The target was a hemerythrin-like domain-containing protein from Planctomycetota, possibly a single domain of a longer chain. Its site consisted of helical surface and a short connecting loop, where nonpolar side chains lay among charged ones.

Target sequence: MEHRILDHVKQALRVTLDWKAPAIGMPRKMASVQFTTKSFARHLLRMMDLEEQDGYMAVVLEEKPHLEHRVRQLERQHRNFRNTLGELAPHIEAMQALPEDEFEFISSRILELLDRVDQHDLEEVELLQETLLCDVGGEG

The binder was a nanobody of 116 residues, numbered here sequentially along its chain, as is the target.

Starting sequence: QVQLVESGGGLVQPRGSLRLSCAASGFTVDDAYNSWYRQAPGKEREMVSTISKKGDKMNYSDSVKGRFTISRDNAKNTVYLHMNSLKPEDTAVYYCNALGKDNDPWGQGTQVTVSS

Computed backbone of the complex, before any changes:
Amino acid sequence: MEHRILDHVKQALRVTLDWKAPAIGMPRKMASVQFTTKSFARHLLRMMDLEEQDGYMAVVLEEKPHLEHRVRQLERQHRNFRNTLGELAPHIEAMQALPEDEFEFISSRILELLDRVDQHDLEEVELLQETLLCDVGGEG
Amino acid sequence: QVQLVESGGGLVQPRGSLRLSCAASGFTVDDAYNSWYRQAPGKEREMVSTISKKGDKMNYSDSVKGRFTISRDNAKNTVYLHMNSLKPEDTAVYYCNALGKDNDPWGQGTQVTVSS
Repeated sequence: MEHRILDHVKQALRVTLDWKAPAIGMPRKMASVQFTTKSFARHLLRMMDLEEQDGYMAVVLEEKPHLEHRVRQLERQHRNFRNTLGELAPHIEAMQALPEDEFEFISSRILELLDRVDQHDLEEVELLQETLLCDVGGEG
Repeated sequence: QVQLVESGGGLVQPRGSLRLSCAASGFTVDDAYNSWYRQAPGKEREMVSTISKKGDKMNYSDSVKGRFTISRDNAKNTVYLHMNSLKPEDTAVYYCNALGKDNDPWGQGTQVTVSS
């Protein structure tokens, strides 16, 4: 499933971002962050497309209409991720030519995006658990 | 609201000069890394020049070194790109960017055309 691939790519990107520049050299770190971030962006965009078309969002809206506000919040987060990726893409493409302090700033924005995606995934799991909890579960 | 507006593009002859302006509103330019990128038809947007938040470090792509100069006027809240010795391969839409706010605003771009 696309989620498993994205989880591996997120972990690889976090490891790459944490590489210490003196140990591996700044040009190698820049190249690795660039490559891994482009992979992350591709898989994130694909996953969001799948979730919106034929994924859980349509199911929740059909089966549990009272949870619509939660689905709309997650859709808004998808739009924010797309916007962030679009704004960063030229910097990521030019990453190996950037001064070190700009590279570090862009790296911190990538890390912030990873944190938001992780939080998004937690909210997504919570929504799916609420959606799959049926009246037969007897929670109330 | 955060906004960048480029101006100063146009048609120019080879070896000519042009100054592009990037006027910022909603933030101060010294609170961001400011940059110029350009995009030629059929190509990806590429970095041209950057200037640090302090304004004391400038970087240029190899294709423009010695010909282009980035500068900043904090009183006018404006970033400039002074382009000299222009070549046909400099033909592109030029975009300014500010890196360091909640999002990374881009301008809408200004066309520079160097006649061949």

All the structures and outcomes that follow were predicted by computer, and none was tested experimentally.

In the starting model, the binder's framework residues Y37 and W106 lay against the target's P90 and H91, while CDR1 and CDR2 reached the target's loop and nearby E102. CDR3 faced the stretch from E87 to R109 of the target. Each round was compared with the reference, the best design up to that point.

Round 1 combined T to S at position 50 with G to D at position 100, and predicted affinity fell sharply. The binder's T50, in CDR2, had packed against and hydrogen-bonded to the target's E102, whereas G100, in CDR3, had only grazed the target's F105 and R109. The variant could not be placed reliably on the target, and neither edit could be singled out as the cause.

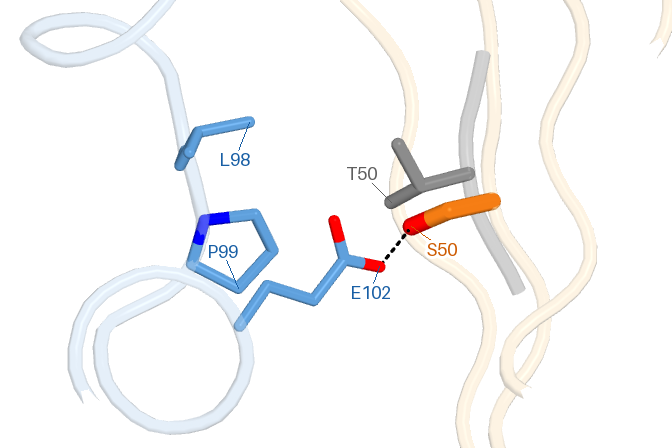
T to S at position 50 near the target's L98, P99 and E102, with the old side chain gray, the new one orange and target residues blue. Here and below, any dashes link polar atoms that lie close in one sampled model; the text follows the consensus of the predictions, so the two can differ.

The edit in round 2 was D to S at position 104, and the modelled hold became tighter. This CDR3 aspartate had formed a salt bridge with the target's R109 but sat close to the like-charged E87. Serine rested against E87 and hydrogen-bonded to it through the backbone. The binder's Y33 and N103 also gained hydrogen bonds, to the target's D101 and R109 respectively. Relief of repulsion probably outweighed the lost salt bridge, and the variant became the reference.

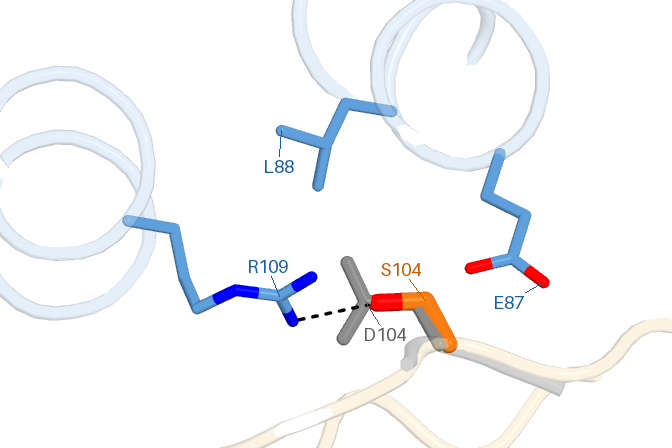
D to S at position 104, with the target's E87, L88 and R109.

Round 3 set N to S at position 59 and P to K at position 105 against the reference, and predicted binding favored the reference. In CDR2, serine kept asparagine's contact with the target's P99 but lost its hydrogen bond to the backbone of A97. Lysine, like the proline before it, scarcely reached the target's E87. A new hydrogen bond from the binder's S104 to the target's H91 did not offset the cost of the pair.

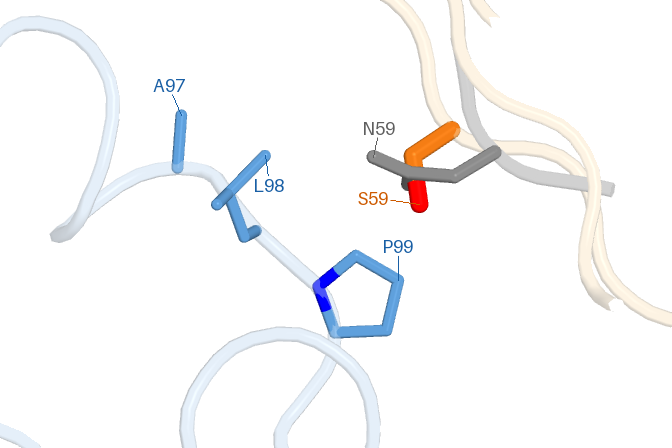
N to S at position 59, with the target's A97, L98 and P99.

When the binder carried L to N at position 99 in round 4, its computed affinity dropped steeply. The CDR3 leucine had nestled against the target's H91, F105 and I106. A polar amide probably suited this largely hydrophobic patch poorly, and no dependable binding arrangement emerged.

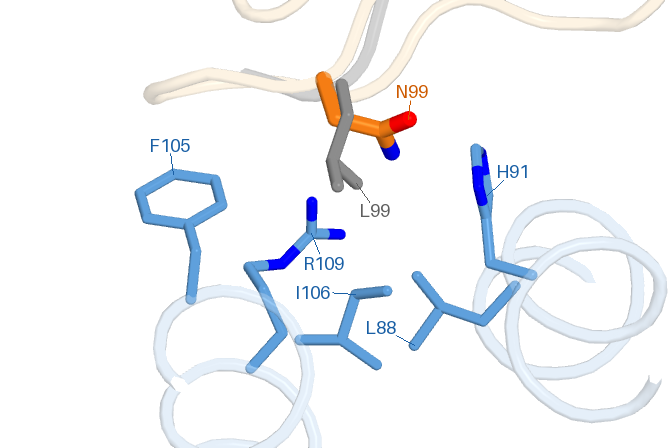
L to N at position 99, laid onto the earlier design's pose, with the target's L88, H91, F105, I106 and R109.

Round 5 tried L to Y at position 99, and the predicted hold was far looser. Again the complex could not be modelled with confidence. Tyrosine offers ample nonpolar surface, but its long, flat ring may not have fitted where leucine did.

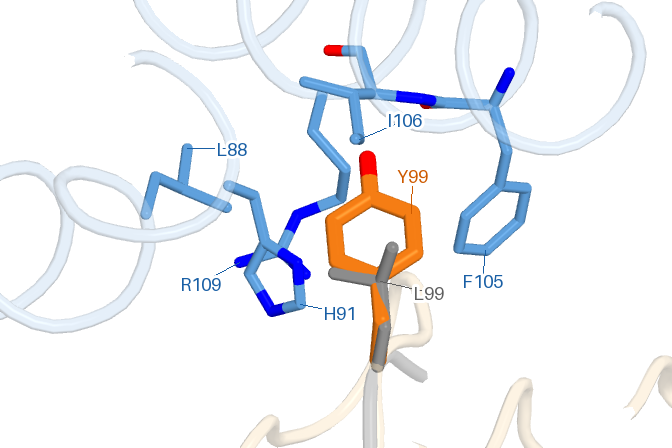
L to Y at position 99, laid onto the earlier design's pose, with the target's L88, H91, F105, I106 and R109.

In round 6, N to T at position 59 and N to P at position 103 met the reference, and the advantage in predicted binding went to the variant. Threonine stayed against the target's P99 without the hydrogen bond to A97. Proline, in CDR3, gave up a backbone hydrogen bond to the target's R109 and only brushed E87. The binder's neighboring D102 gained a salt bridge with the target's R116, despite approaching E87, perhaps because proline reshaped the loop. Both edits were carried forward.

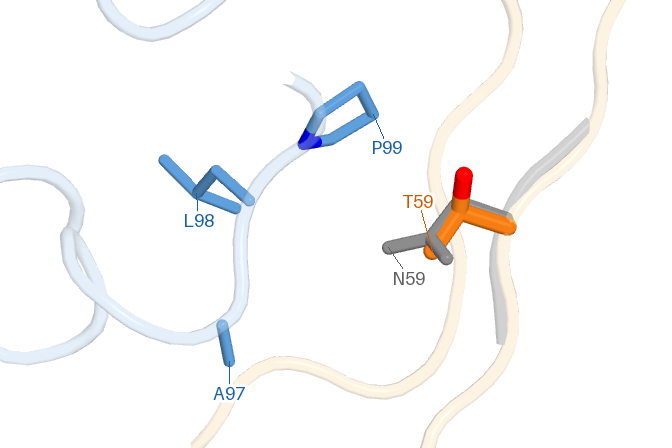
N to T at position 59, with the target's A97, L98 and P99.

With T to N at position 59 in round 7, expected affinity fell a long way. Both residues lay against the target's P99, and the restored asparagine did not recover its bond to A97. Threonine thus mattered in this background, although the contacts did not explain so large a difference.

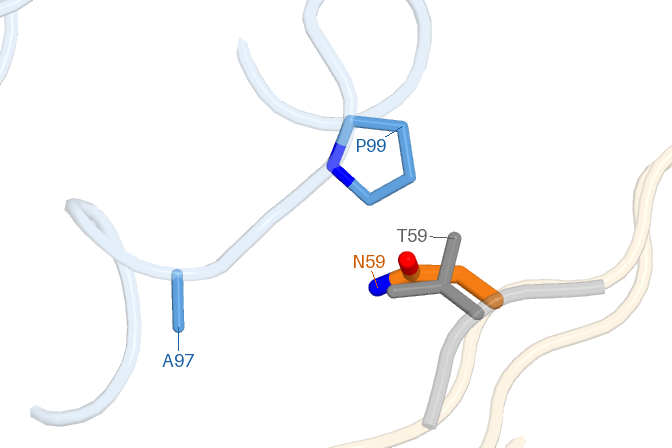
T to N at position 59, with the target's A97 and P99.

Round 8 introduced G to R at position 100, and the modelled hold tightened. Either residue hydrogen-bonded to the target's R109 through the backbone, so no new contact accounted for the gain. Replacing a flexible glycine may have steadied CDR3. This variant became the reference.

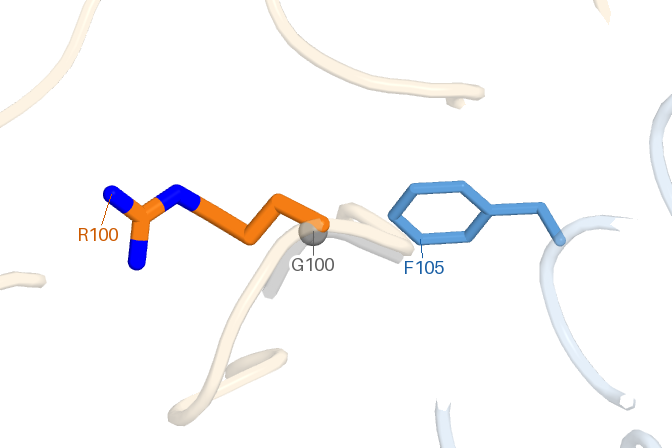
G to R at position 100, with the target's F105.

Round 9 weighed Y to S at position 33 against the reference, which kept the advantage in predicted binding. The CDR1 tyrosine had covered the target's D101, E102 and F105, while serine reached only E102, albeit with a hydrogen bond. The binder's T50 lost its own bond to that glutamate, and its L99 lost contact with the target's H91. A small polar group appeared to be a poor substitute for a broad ring.

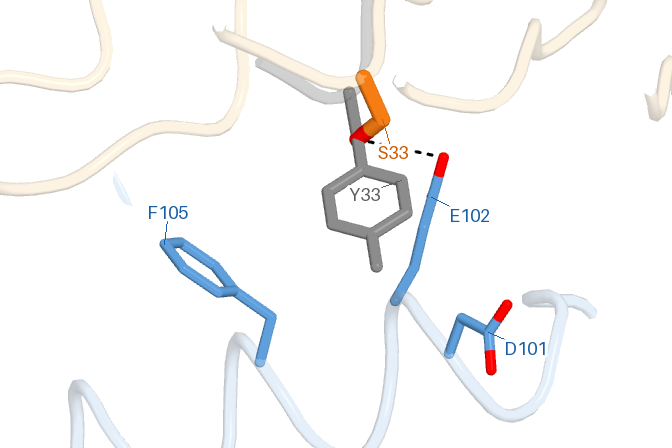
Y to S at position 33, with the target's D101, E102 and F105.

Given Y to F at position 33 in round 10, the binder's computed affinity held steady. Phenylalanine covered the same target residues, and the binder's M47 and L99 picked up contacts with the target's L98 and E102, respectively. Together with the serine result, this suggested that the ring mattered and the hydroxyl was dispensable. The reference retained tyrosine.

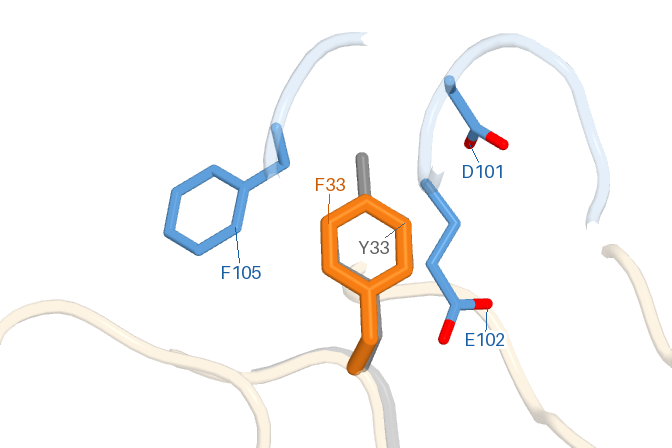
Y to F at position 33, with the target's D101, E102 and F105.

The edit in round 11 was P to N at position 103, leaving the predicted hold neither tighter nor looser. Asparagine skimmed the target's R109 as well as E87. The binder's K101 gained a backbone hydrogen bond to R109 and its S104 settled against E87, but its L99 and W106 lost contact with the target's H91. These shifts may have cancelled out. Proline stayed, though it seemed inessential here.

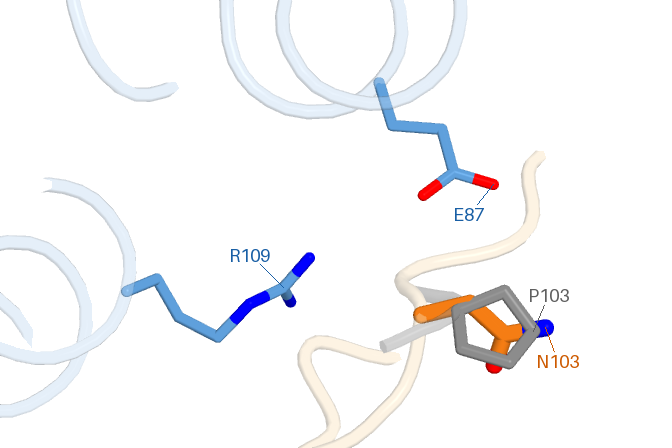
P to N at position 103, with the target's E87 and R109.

Round 12 pitted T to N at position 59 against a reference that now contained R100, and predicted binding was about tied. This time asparagine both touched the target's P99 and hydrogen-bonded to the backbone of A97. The contrast with round 7 suggested that the edit's cost depended on the rest of the binder. Threonine was kept.

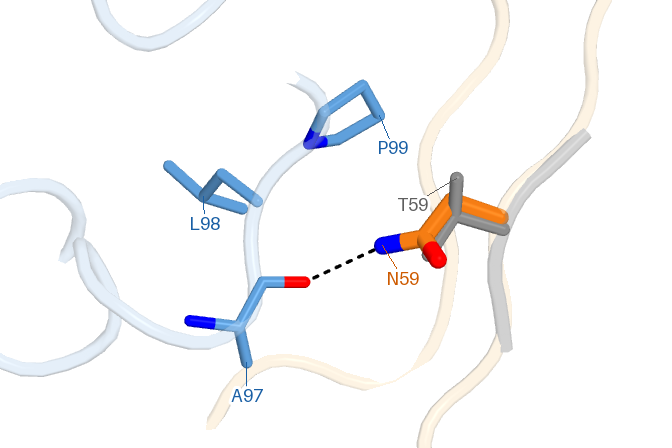
T to N at position 59, with the target's A97, L98 and P99.

When round 13 paired L to Q at position 99 with P to L at position 103, expected affinity fell heavily. No trustworthy model of the complex resulted. Since proline had hardly met the target's E87, the loss of leucine from the hydrophobic patch was the likelier cause, although the edits were not separated.

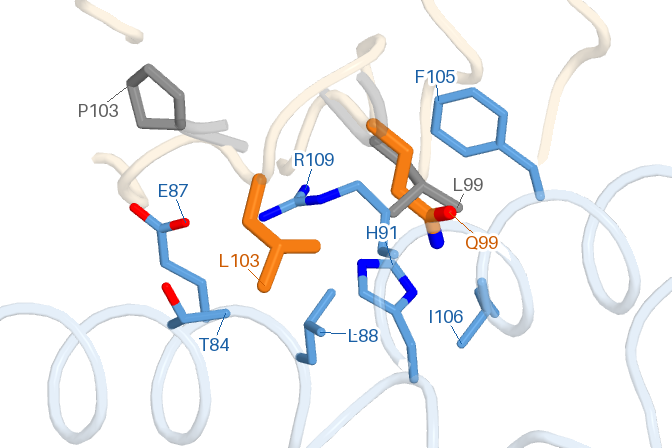
L to Q at position 99 and P to L at position 103, laid onto the earlier design's pose, with target residues including E87, H91, F105 and I106.

Round 14 brought L to D at position 99 and S to K at position 104, and the computed hold was much looser. The variant's position on the target was uncertain. Aspartate replaced the hydrophobic contact with a charge, and lysine replaced a serine that had hydrogen-bonded to the target's R109 and, through the backbone, to E87. Either edit could have contributed.

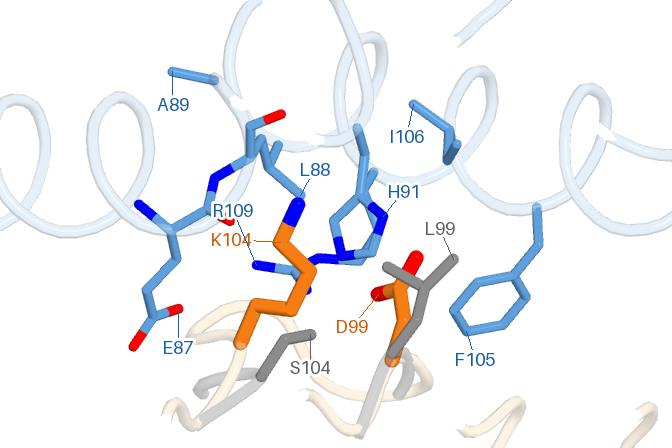
L to D at position 99 and S to K at position 104, laid onto the earlier design's pose, with target residues including E87, H91, F105 and R109.

Round 15 matched L to T at position 99 against the reference, and predicted binding favored the reference by a wide margin. Threonine still touched the target's F105 and I106 and hydrogen-bonded to H91 instead of packing against it, while the binder's W106 lost its packing against the target's E87. The shorter, more polar side chain probably filled the patch less well.

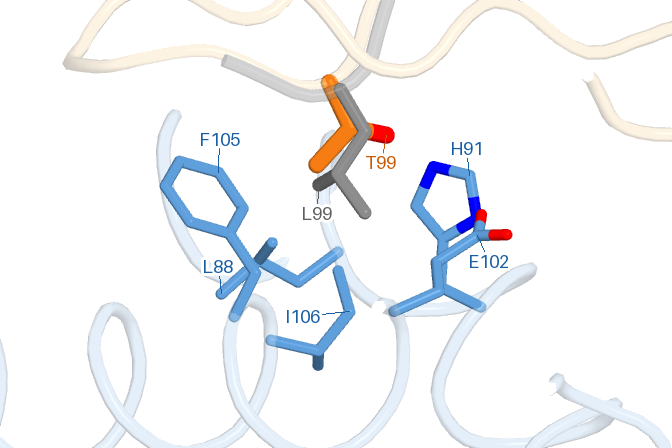
L to T at position 99, with the target's L88, H91, E102, F105 and I106.

The best design overall came from round 8 and carried T59, R100, P103 and S104. It was predicted to bind far better than the starting nanobody, and its interface was modelled with confidence.

Final sequence: QVQLVESGGGLVQPRGSLRLSCAASGFTVDDAYNSWYRQAPGKEREMVSTISKKGDKMTYSDSVKGRFTISRDNAKNTVYLHMNSLKPEDTAVYYCNALRKDPSPWGQGTQVTVSS

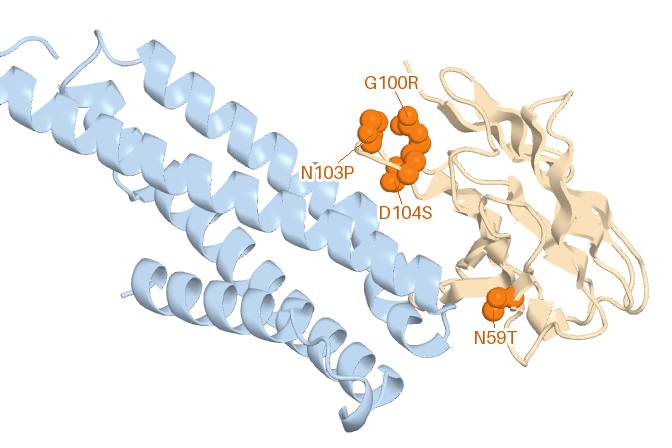
The whole final complex, with the target pale blue, the binder pale orange and side chains differing from the start as orange spheres.

Above all, the predictions favored leucine at binder position 99, against the target's H91, F105 and I106. Every polar, charged or aromatic replacement tried there, alone or paired, fared far worse. They favored an aromatic ring over serine at position 33, and a small neutral serine over aspartate at position 104, beside the target's E87. Arginine was preferred to glycine at position 100, threonine was the more dependable choice at 59, and 103 accepted proline or asparagine. The rest of the modelled interface relied on residues never tested alone: the binder's Y37, R45, N97 and W106 around the target's P90 and H91, its T50 hydrogen-bonded to the target's E102, and its D102 paired with the target's R109 and R116.